Editing a nanobody against a cation diffusion facilitator family protein

The target was a cation diffusion facilitator family protein from Gammaproteobacteria, possibly a single domain of it.

Target sequence: MLAFTAFLLARETKGLLIGEPAHAHVTDSLLRIAASDPDVRAANGVFTMQMGPNQVVAALSAEFEDSRTTPQIEACVGRIEAAAKQQHPELTALFIKPQTPETWRAQRAQIESGAKTE

Starting nanobody: QVQLVESGGGLVQPGGSLRLSCAASGSIFRVVLSGWYRQAPGKQRELVAHILSDGSIKYADSVKGRFTISRDNAKNTVYLQMNSLKPEDTAVYYCNEQEEEGDDDGGGITRIRASWGQGTQVTVSS

The site spanned a helical stretch around the target's Leu31, Arg32, Ala35 and Ser36, a loop holding Pro38, the strand from Arg41 to Asn44, and nearby Glu63 and Pro101. The nanobody met it mainly through CDR3, with help from CDR1, CDR2 and the framework. Numbering is sequential along each chain, not by an antibody scheme.

All structures and outcomes here were computed, and none was tested by experiment. Each step edited the incumbent, the best binder design so far, and was compared with it.

Step 1. p.Ile109Val + p.Arg113Lys, both in CDR3, left predicted binding about the same. Ile109 had rested against the target's Leu31 and made a backbone hydrogen bond to Asp28, whereas valine only grazed Gly45, Val46 and Arg108. Lysine, like arginine, brushed the target's Arg41 and Ala42. The contacts of Ile109 therefore seemed dispensable. The starting design remained the incumbent.

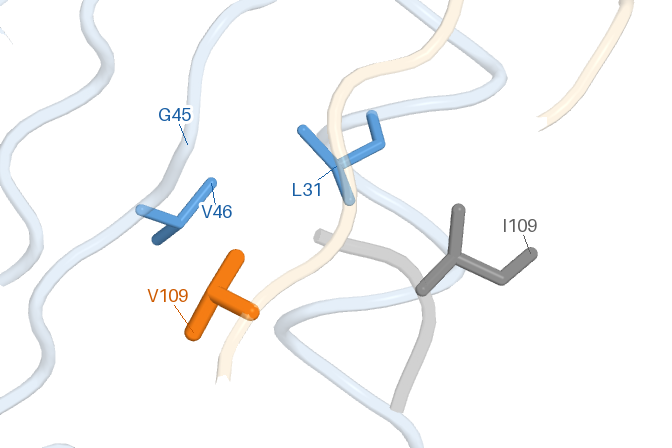
p.Ile109Val near the target's Leu31, Gly45 and Val46, with the old binder overlaid on the new pose, the old side chain gray, the new one orange and target residues blue. Here and below, any dashes link polar atoms that lie close in one sampled model; the discussion ignores those that don't recur across predictions.

Step 2. p.Leu52Phe + p.Ala114Ser gave a poorer predicted binder. In CDR2, leucine had lain against the target's Arg32, which phenylalanine scarcely reached. In CDR3, Ser114 kept alanine's contact with the target's Ala35 and backbone pairing with Arg41, and added a hydrogen bond to the Ala35 backbone. However, binder Gln98 lost its bond to the target's Arg32 backbone. Looser contact there may have outweighed the gain, and neither edit was kept.

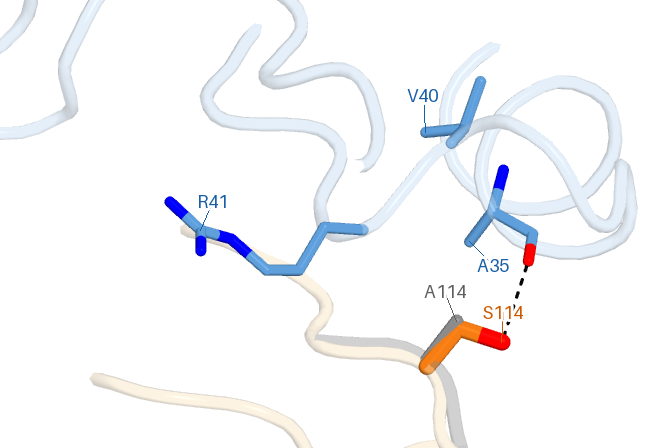
p.Ala114Ser beside the target's Ala35, Val40 and Arg41.

Step 3. p.Gln98Ile + p.Gly107Lys + p.Arg113Tyr, all in CDR3, was predicted to impair binding severely. The variant could not be placed reliably on the target. Gln98 had hydrogen-bonded to the target's Ser36 and Arg32 backbone, which an isoleucine side chain cannot do, while Gly107 and Arg113 had made little or no contact. Losing the amide was a plausible cause, though not an isolated one. All three edits were dropped.

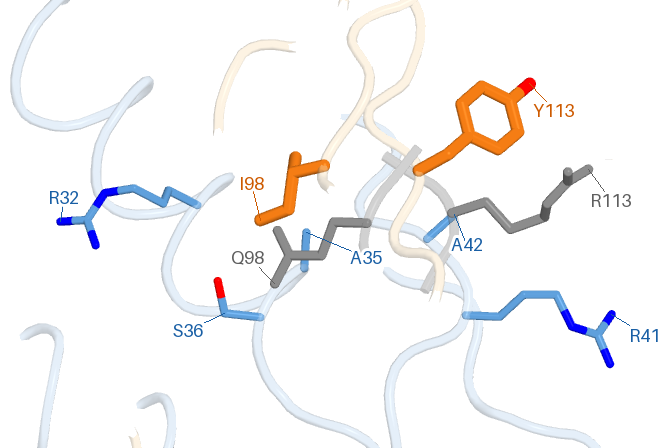
p.Gln98Ile and p.Arg113Tyr with the target's Arg32, Ala35, Ser36, Arg41 and Ala42.

Step 4. p.Ile109Trp + p.Arg111Ser was expected to be a much weaker binder, again without a trustworthy pose. Arg111 in CDR3 had formed a salt bridge with the target's Glu63, hydrogen-bonded to Asn44 and lain along Pro101. Serine is too short to span these and carries no charge, although the bulky tryptophan may also have been hard to accommodate. The incumbent stood.

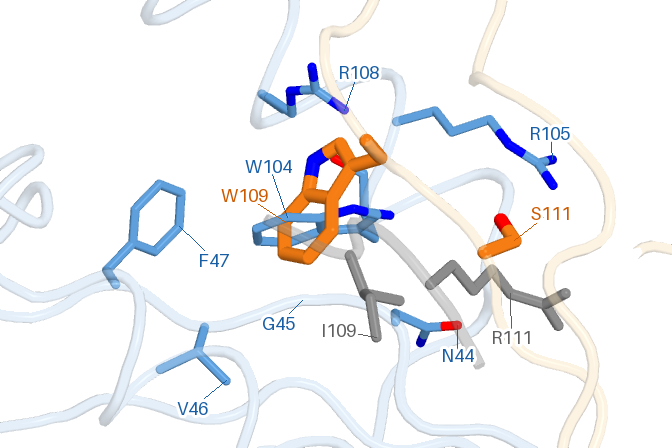
p.Ile109Trp and p.Arg111Ser, laid onto the earlier pose, near the target's Asn44, Phe47, Trp104 and Arg105.

Step 5. p.Leu33Ile in CDR1 was predicted to impair binding. Both residues sat against the target's Arg32, but binder Gln98 again lost its hydrogen bond to that residue's backbone. Isoleucine branches closer to the main chain than leucine, which may have shifted the local fit. Leucine was retained.

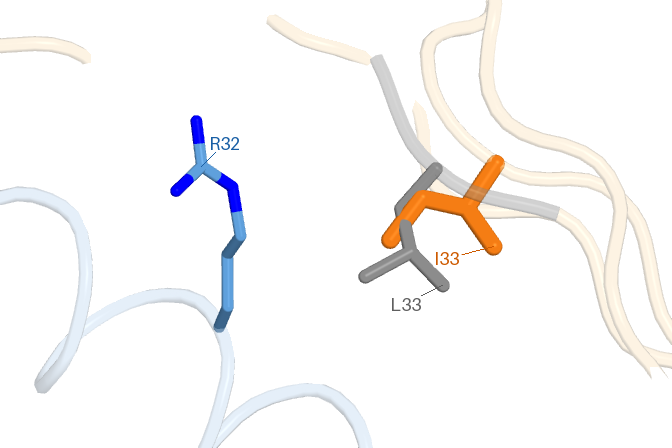
p.Leu33Ile next to the target's Arg32.

Step 6. p.Thr110Ile + p.Arg111Leu produced a far poorer predicted binder. CDR3 position 110 stayed peripheral. Leu111 preserved the packing against the target's Asn44 and Pro101 but gave up the Asn44 hydrogen bond and Glu63 salt bridge, and binder Gln98 lost its bond to the Arg32 backbone. A new salt bridge from binder Glu101 to target Arg105 did not compensate. Nonpolar bulk at 111 appeared insufficient, and the pair was discarded.

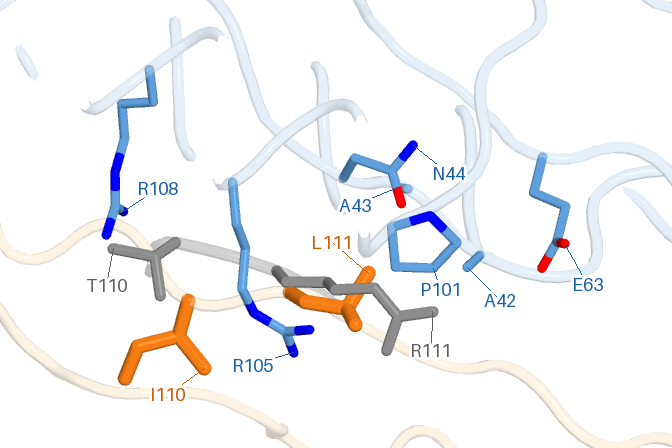
p.Arg111Leu and p.Thr110Ile among the target's Ala43, Asn44, Glu63, Pro101 and Arg105.

Step 7. p.Gln98Met alone was expected to make a much weaker binder. Methionine, similar in size to glutamine, fitted against the target's Arg32, Ala35 and Ser36, but the hydrogen bonds to Ser36 and the Arg32 backbone vanished. This suggested that the position needed polar bonding as well as shape. Glutamine stayed.

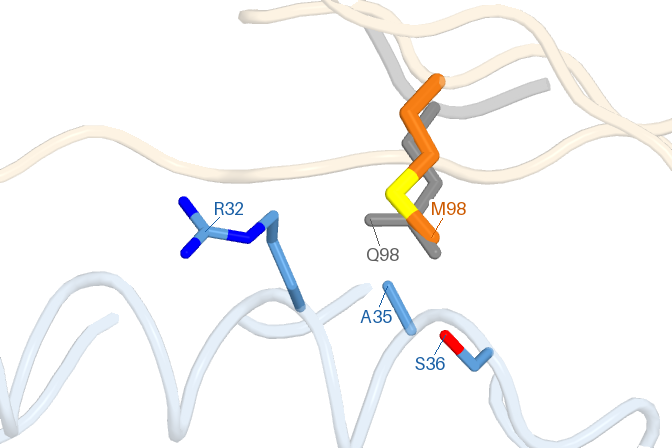
p.Gln98Met facing the target's Arg32, Ala35 and Ser36.

Step 8. p.Val32Ile + p.Ile109Thr + p.Ile112Val was predicted to improve binding. Binder position 32 in CDR1 had no persistent contact before or after, and Thr109 let go of the target's Asp28 and Leu31. In CDR3, Val112 kept the nonpolar contact with the target's Leu31 and Ala35 and the backbone pairing with Ala43, but no longer reached Arg32. These losses did not explain the gain. The variant became the incumbent.

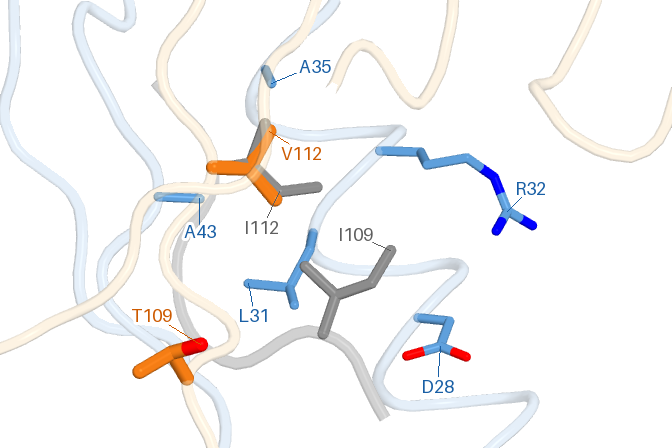
p.Ile112Val and p.Ile109Thr with the target's Asp28, Leu31, Arg32, Ala35 and Ala43.

Step 9. p.Asn96Asp + p.Gln98Asn yielded a much poorer predicted binder, with no dependable pose. Asn96, at the base of CDR3, had only skimmed the target's Ala35 and Ser36. Asparagine at 98 kept an amide but was one carbon shorter, perhaps too short for the bonds glutamine made. An unpaired charge at 96 could also have contributed. Neither edit was carried forward.

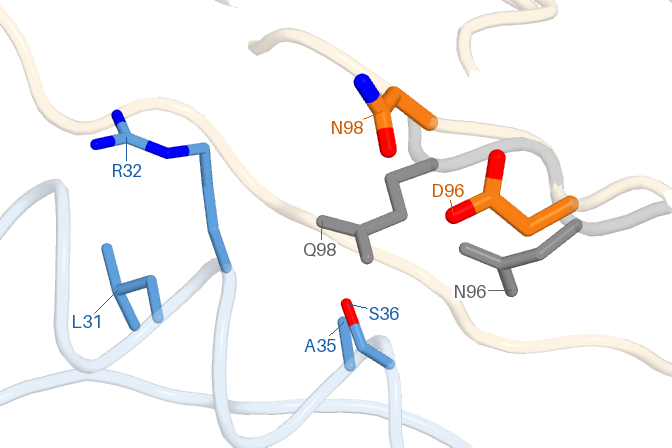
p.Gln98Asn and p.Asn96Asp, laid onto the earlier pose, by the target's Leu31, Arg32, Ala35 and Ser36.

Step 10. p.Asn96His gave a better predicted binder. Histidine touched the target's Ala35 and Ser36 as lightly as asparagine had, but binder Gln98 now also pressed against the target's Arg32. The ring may have acted indirectly, by helping to seat that glutamine. His96 joined the incumbent.

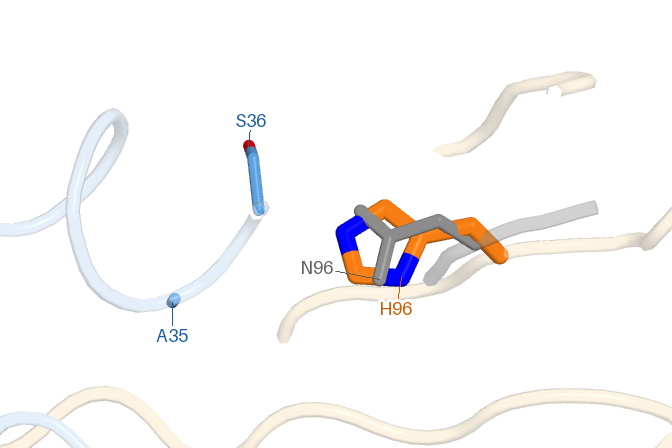
p.Asn96His near the target's Ala35 and Ser36.

Step 11. p.Arg113Gly made no appreciable difference to predicted binding. Glycine kept the faint contact with the target's Arg41 and Ala42, and binder Thr109 settled against the target's Thr27 and Leu31. The side chain at 113 appeared to contribute little. The incumbent kept its arginine.

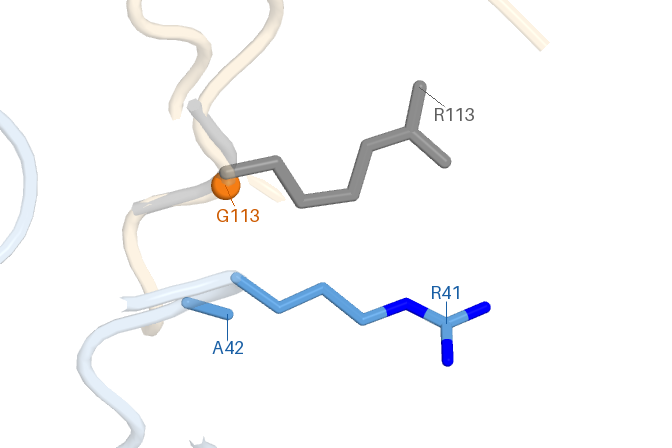
p.Arg113Gly alongside the target's Arg41 and Ala42.

Step 12. p.His96Asn + p.Gly102Arg was expected to be a weaker binder. Position 96 remained in light contact, and CDR3 position 102 held no stable contact as either residue. Binder Val112 lost its packing against the target's Ala35, while binder Asp103 gained a salt bridge to Arg105 and Trp116 gained contact with Ser36. The result agreed with the preference for histidine in step 10, though the arginine may have shared the cost. Both edits were set aside.

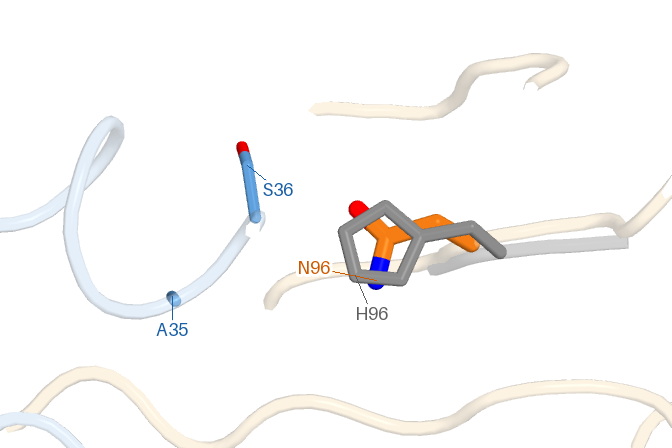
p.His96Asn beside the target's Ala35 and Ser36.

Step 13. p.Asp103Trp + p.Thr110Asp, both in CDR3, was predicted to improve binding. Asp103 had had no lasting contact, whereas tryptophan lay against the target's Asn44, Pro101, Trp104, Arg105 and Arg108. A broad indole ring suits such a patch of rings and arginine side chains. Binder Asp104 and Asp105 also closed on the target's Arg105, the former through a salt bridge, while Asp110 stayed marginal. The tryptophan was the likelier contributor, but it was not tested alone. Both edits entered the incumbent.

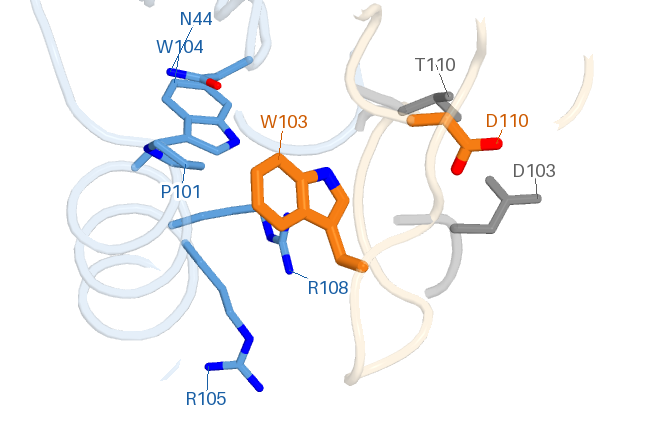
p.Asp103Trp with the target's Asn44, Pro101, Trp104, Arg105 and Arg108, the old binder overlaid on the new pose.

Step 14. p.Leu33Phe left predicted binding essentially unchanged. Phenylalanine leaned on the target's Arg32 as leucine had. Taken with step 5, this suggested that the position tolerated extra bulk more readily than branching near the backbone. The incumbent was unchanged.

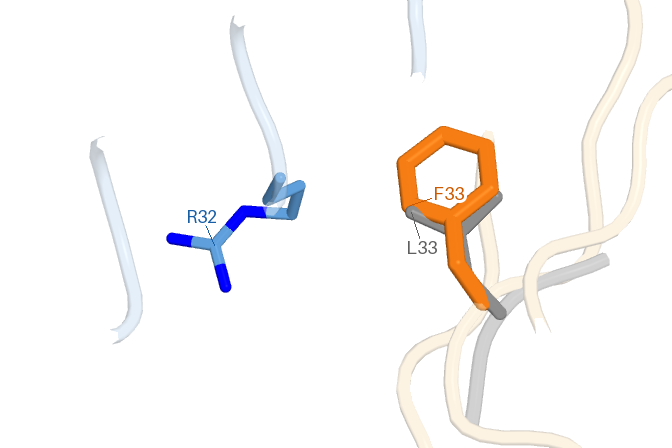
p.Leu33Phe against the target's Arg32.

Step 15. p.Trp103Ile + p.Arg111Gln was expected to be a far weaker binder. Isoleucine held none of the tryptophan's contacts. Gln111 still met the target's Asn44 and Pro101 and hydrogen-bonded to Asn44 and Arg105, but lost the Glu63 salt bridge. Binder Asp105 also gave up its packing against the target's Arg105 and its salt bridge to Arg108, and binder Gly107 lost a backbone hydrogen bond to Arg108. The cost could not be divided between the edits, and both were rejected.

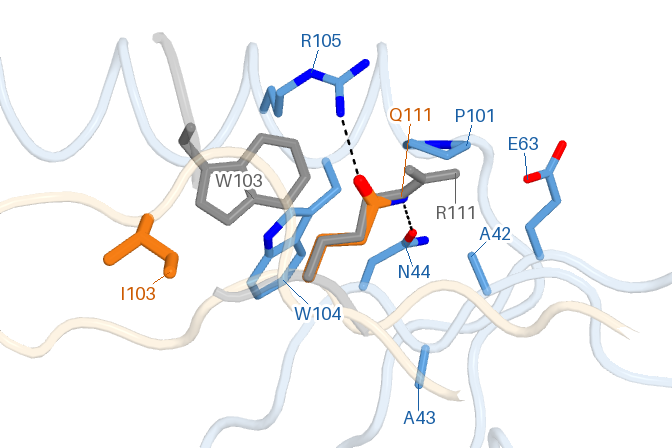
p.Arg111Gln and p.Trp103Ile among the target's Asn44, Glu63, Pro101, Trp104 and Arg105.

Step 16. p.His96Asn + p.Ala114Thr was predicted to impair binding sharply. Asn96 grazed only the target's Ala35. Thr114 kept the backbone pairing with the target's Arg41, added packing against it and, like serine in step 2, hydrogen-bonded to the Ala35 backbone. These contacts did not account for the large drop. Losing histidine probably contributed, and threonine may have been a tight fit. The incumbent was retained.

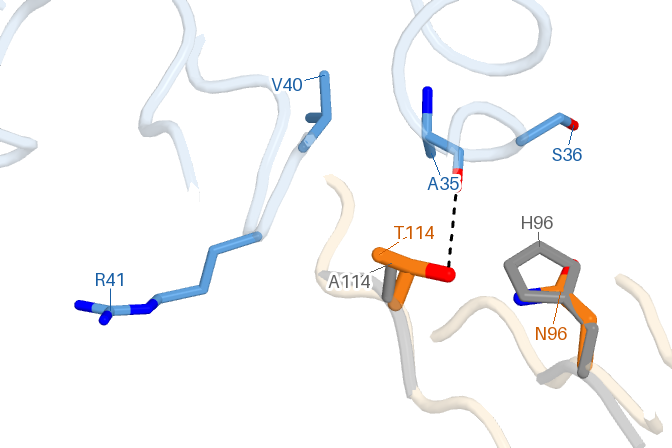
p.Ala114Thr and p.His96Asn with the target's Ala35, Ser36, Val40 and Arg41.

The best design was that of step 13, carrying p.Val32Ile + p.Asn96His + p.Asp103Trp + p.Ile109Thr + p.Thr110Asp + p.Ile112Val. It was a far better predicted binder than the start, and its interface was modelled with confidence.

Final nanobody: QVQLVESGGGLVQPGGSLRLSCAASGSIFRVILSGWYRQAPGKQRELVAHILSDGSIKYADSVKGRFTISRDNAKNTVYLQMNSLKPEDTAVYYCHEQEEEGWDDGGGTDRVRASWGQGTQVTVSS

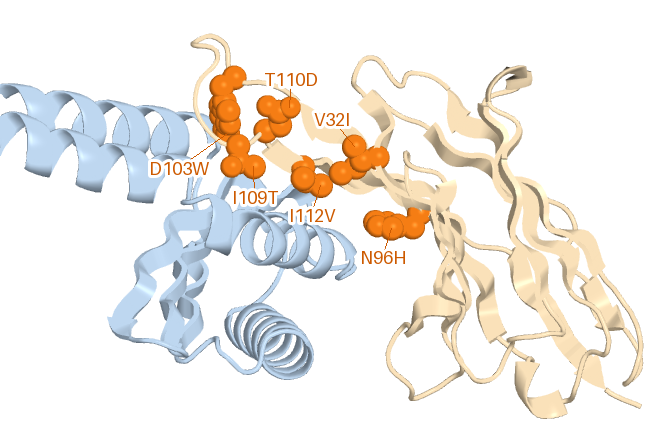
The whole final complex, with the target pale blue, the binder pale orange and side chains that differ from the start as orange spheres.

The predictions favored a binder anchored by CDR3. At the target's Arg32 and Ser36, they favored the reach and amide of Gln98, with His96 nearby and leucine or phenylalanine at binder position 33. Small nonpolar Val112 and Ala114 covered the target's Leu31 and Ala35 while pairing backbones with Ala43 and Arg41. The long, positive Arg111 served the target's Glu63 and Asn44. The large aromatic Trp103, followed by acidic Asp104 and Asp105, suited the patch around the target's Pro101, Trp104, Arg105 and Arg108. Framework Tyr37, Arg45 and Trp116 met the target's Ser36 and Pro38 but were never varied, and binder positions 109 and 113 tolerated some change.

The predictions argued against a nonpolar residue at binder position 98 and isoleucine at 33. On the evidence of combined edits only, they also disfavored a shorter amide at 98, a neutral residue at 111, a smaller aliphatic one at 103 and a hydroxyl-bearing one at 114.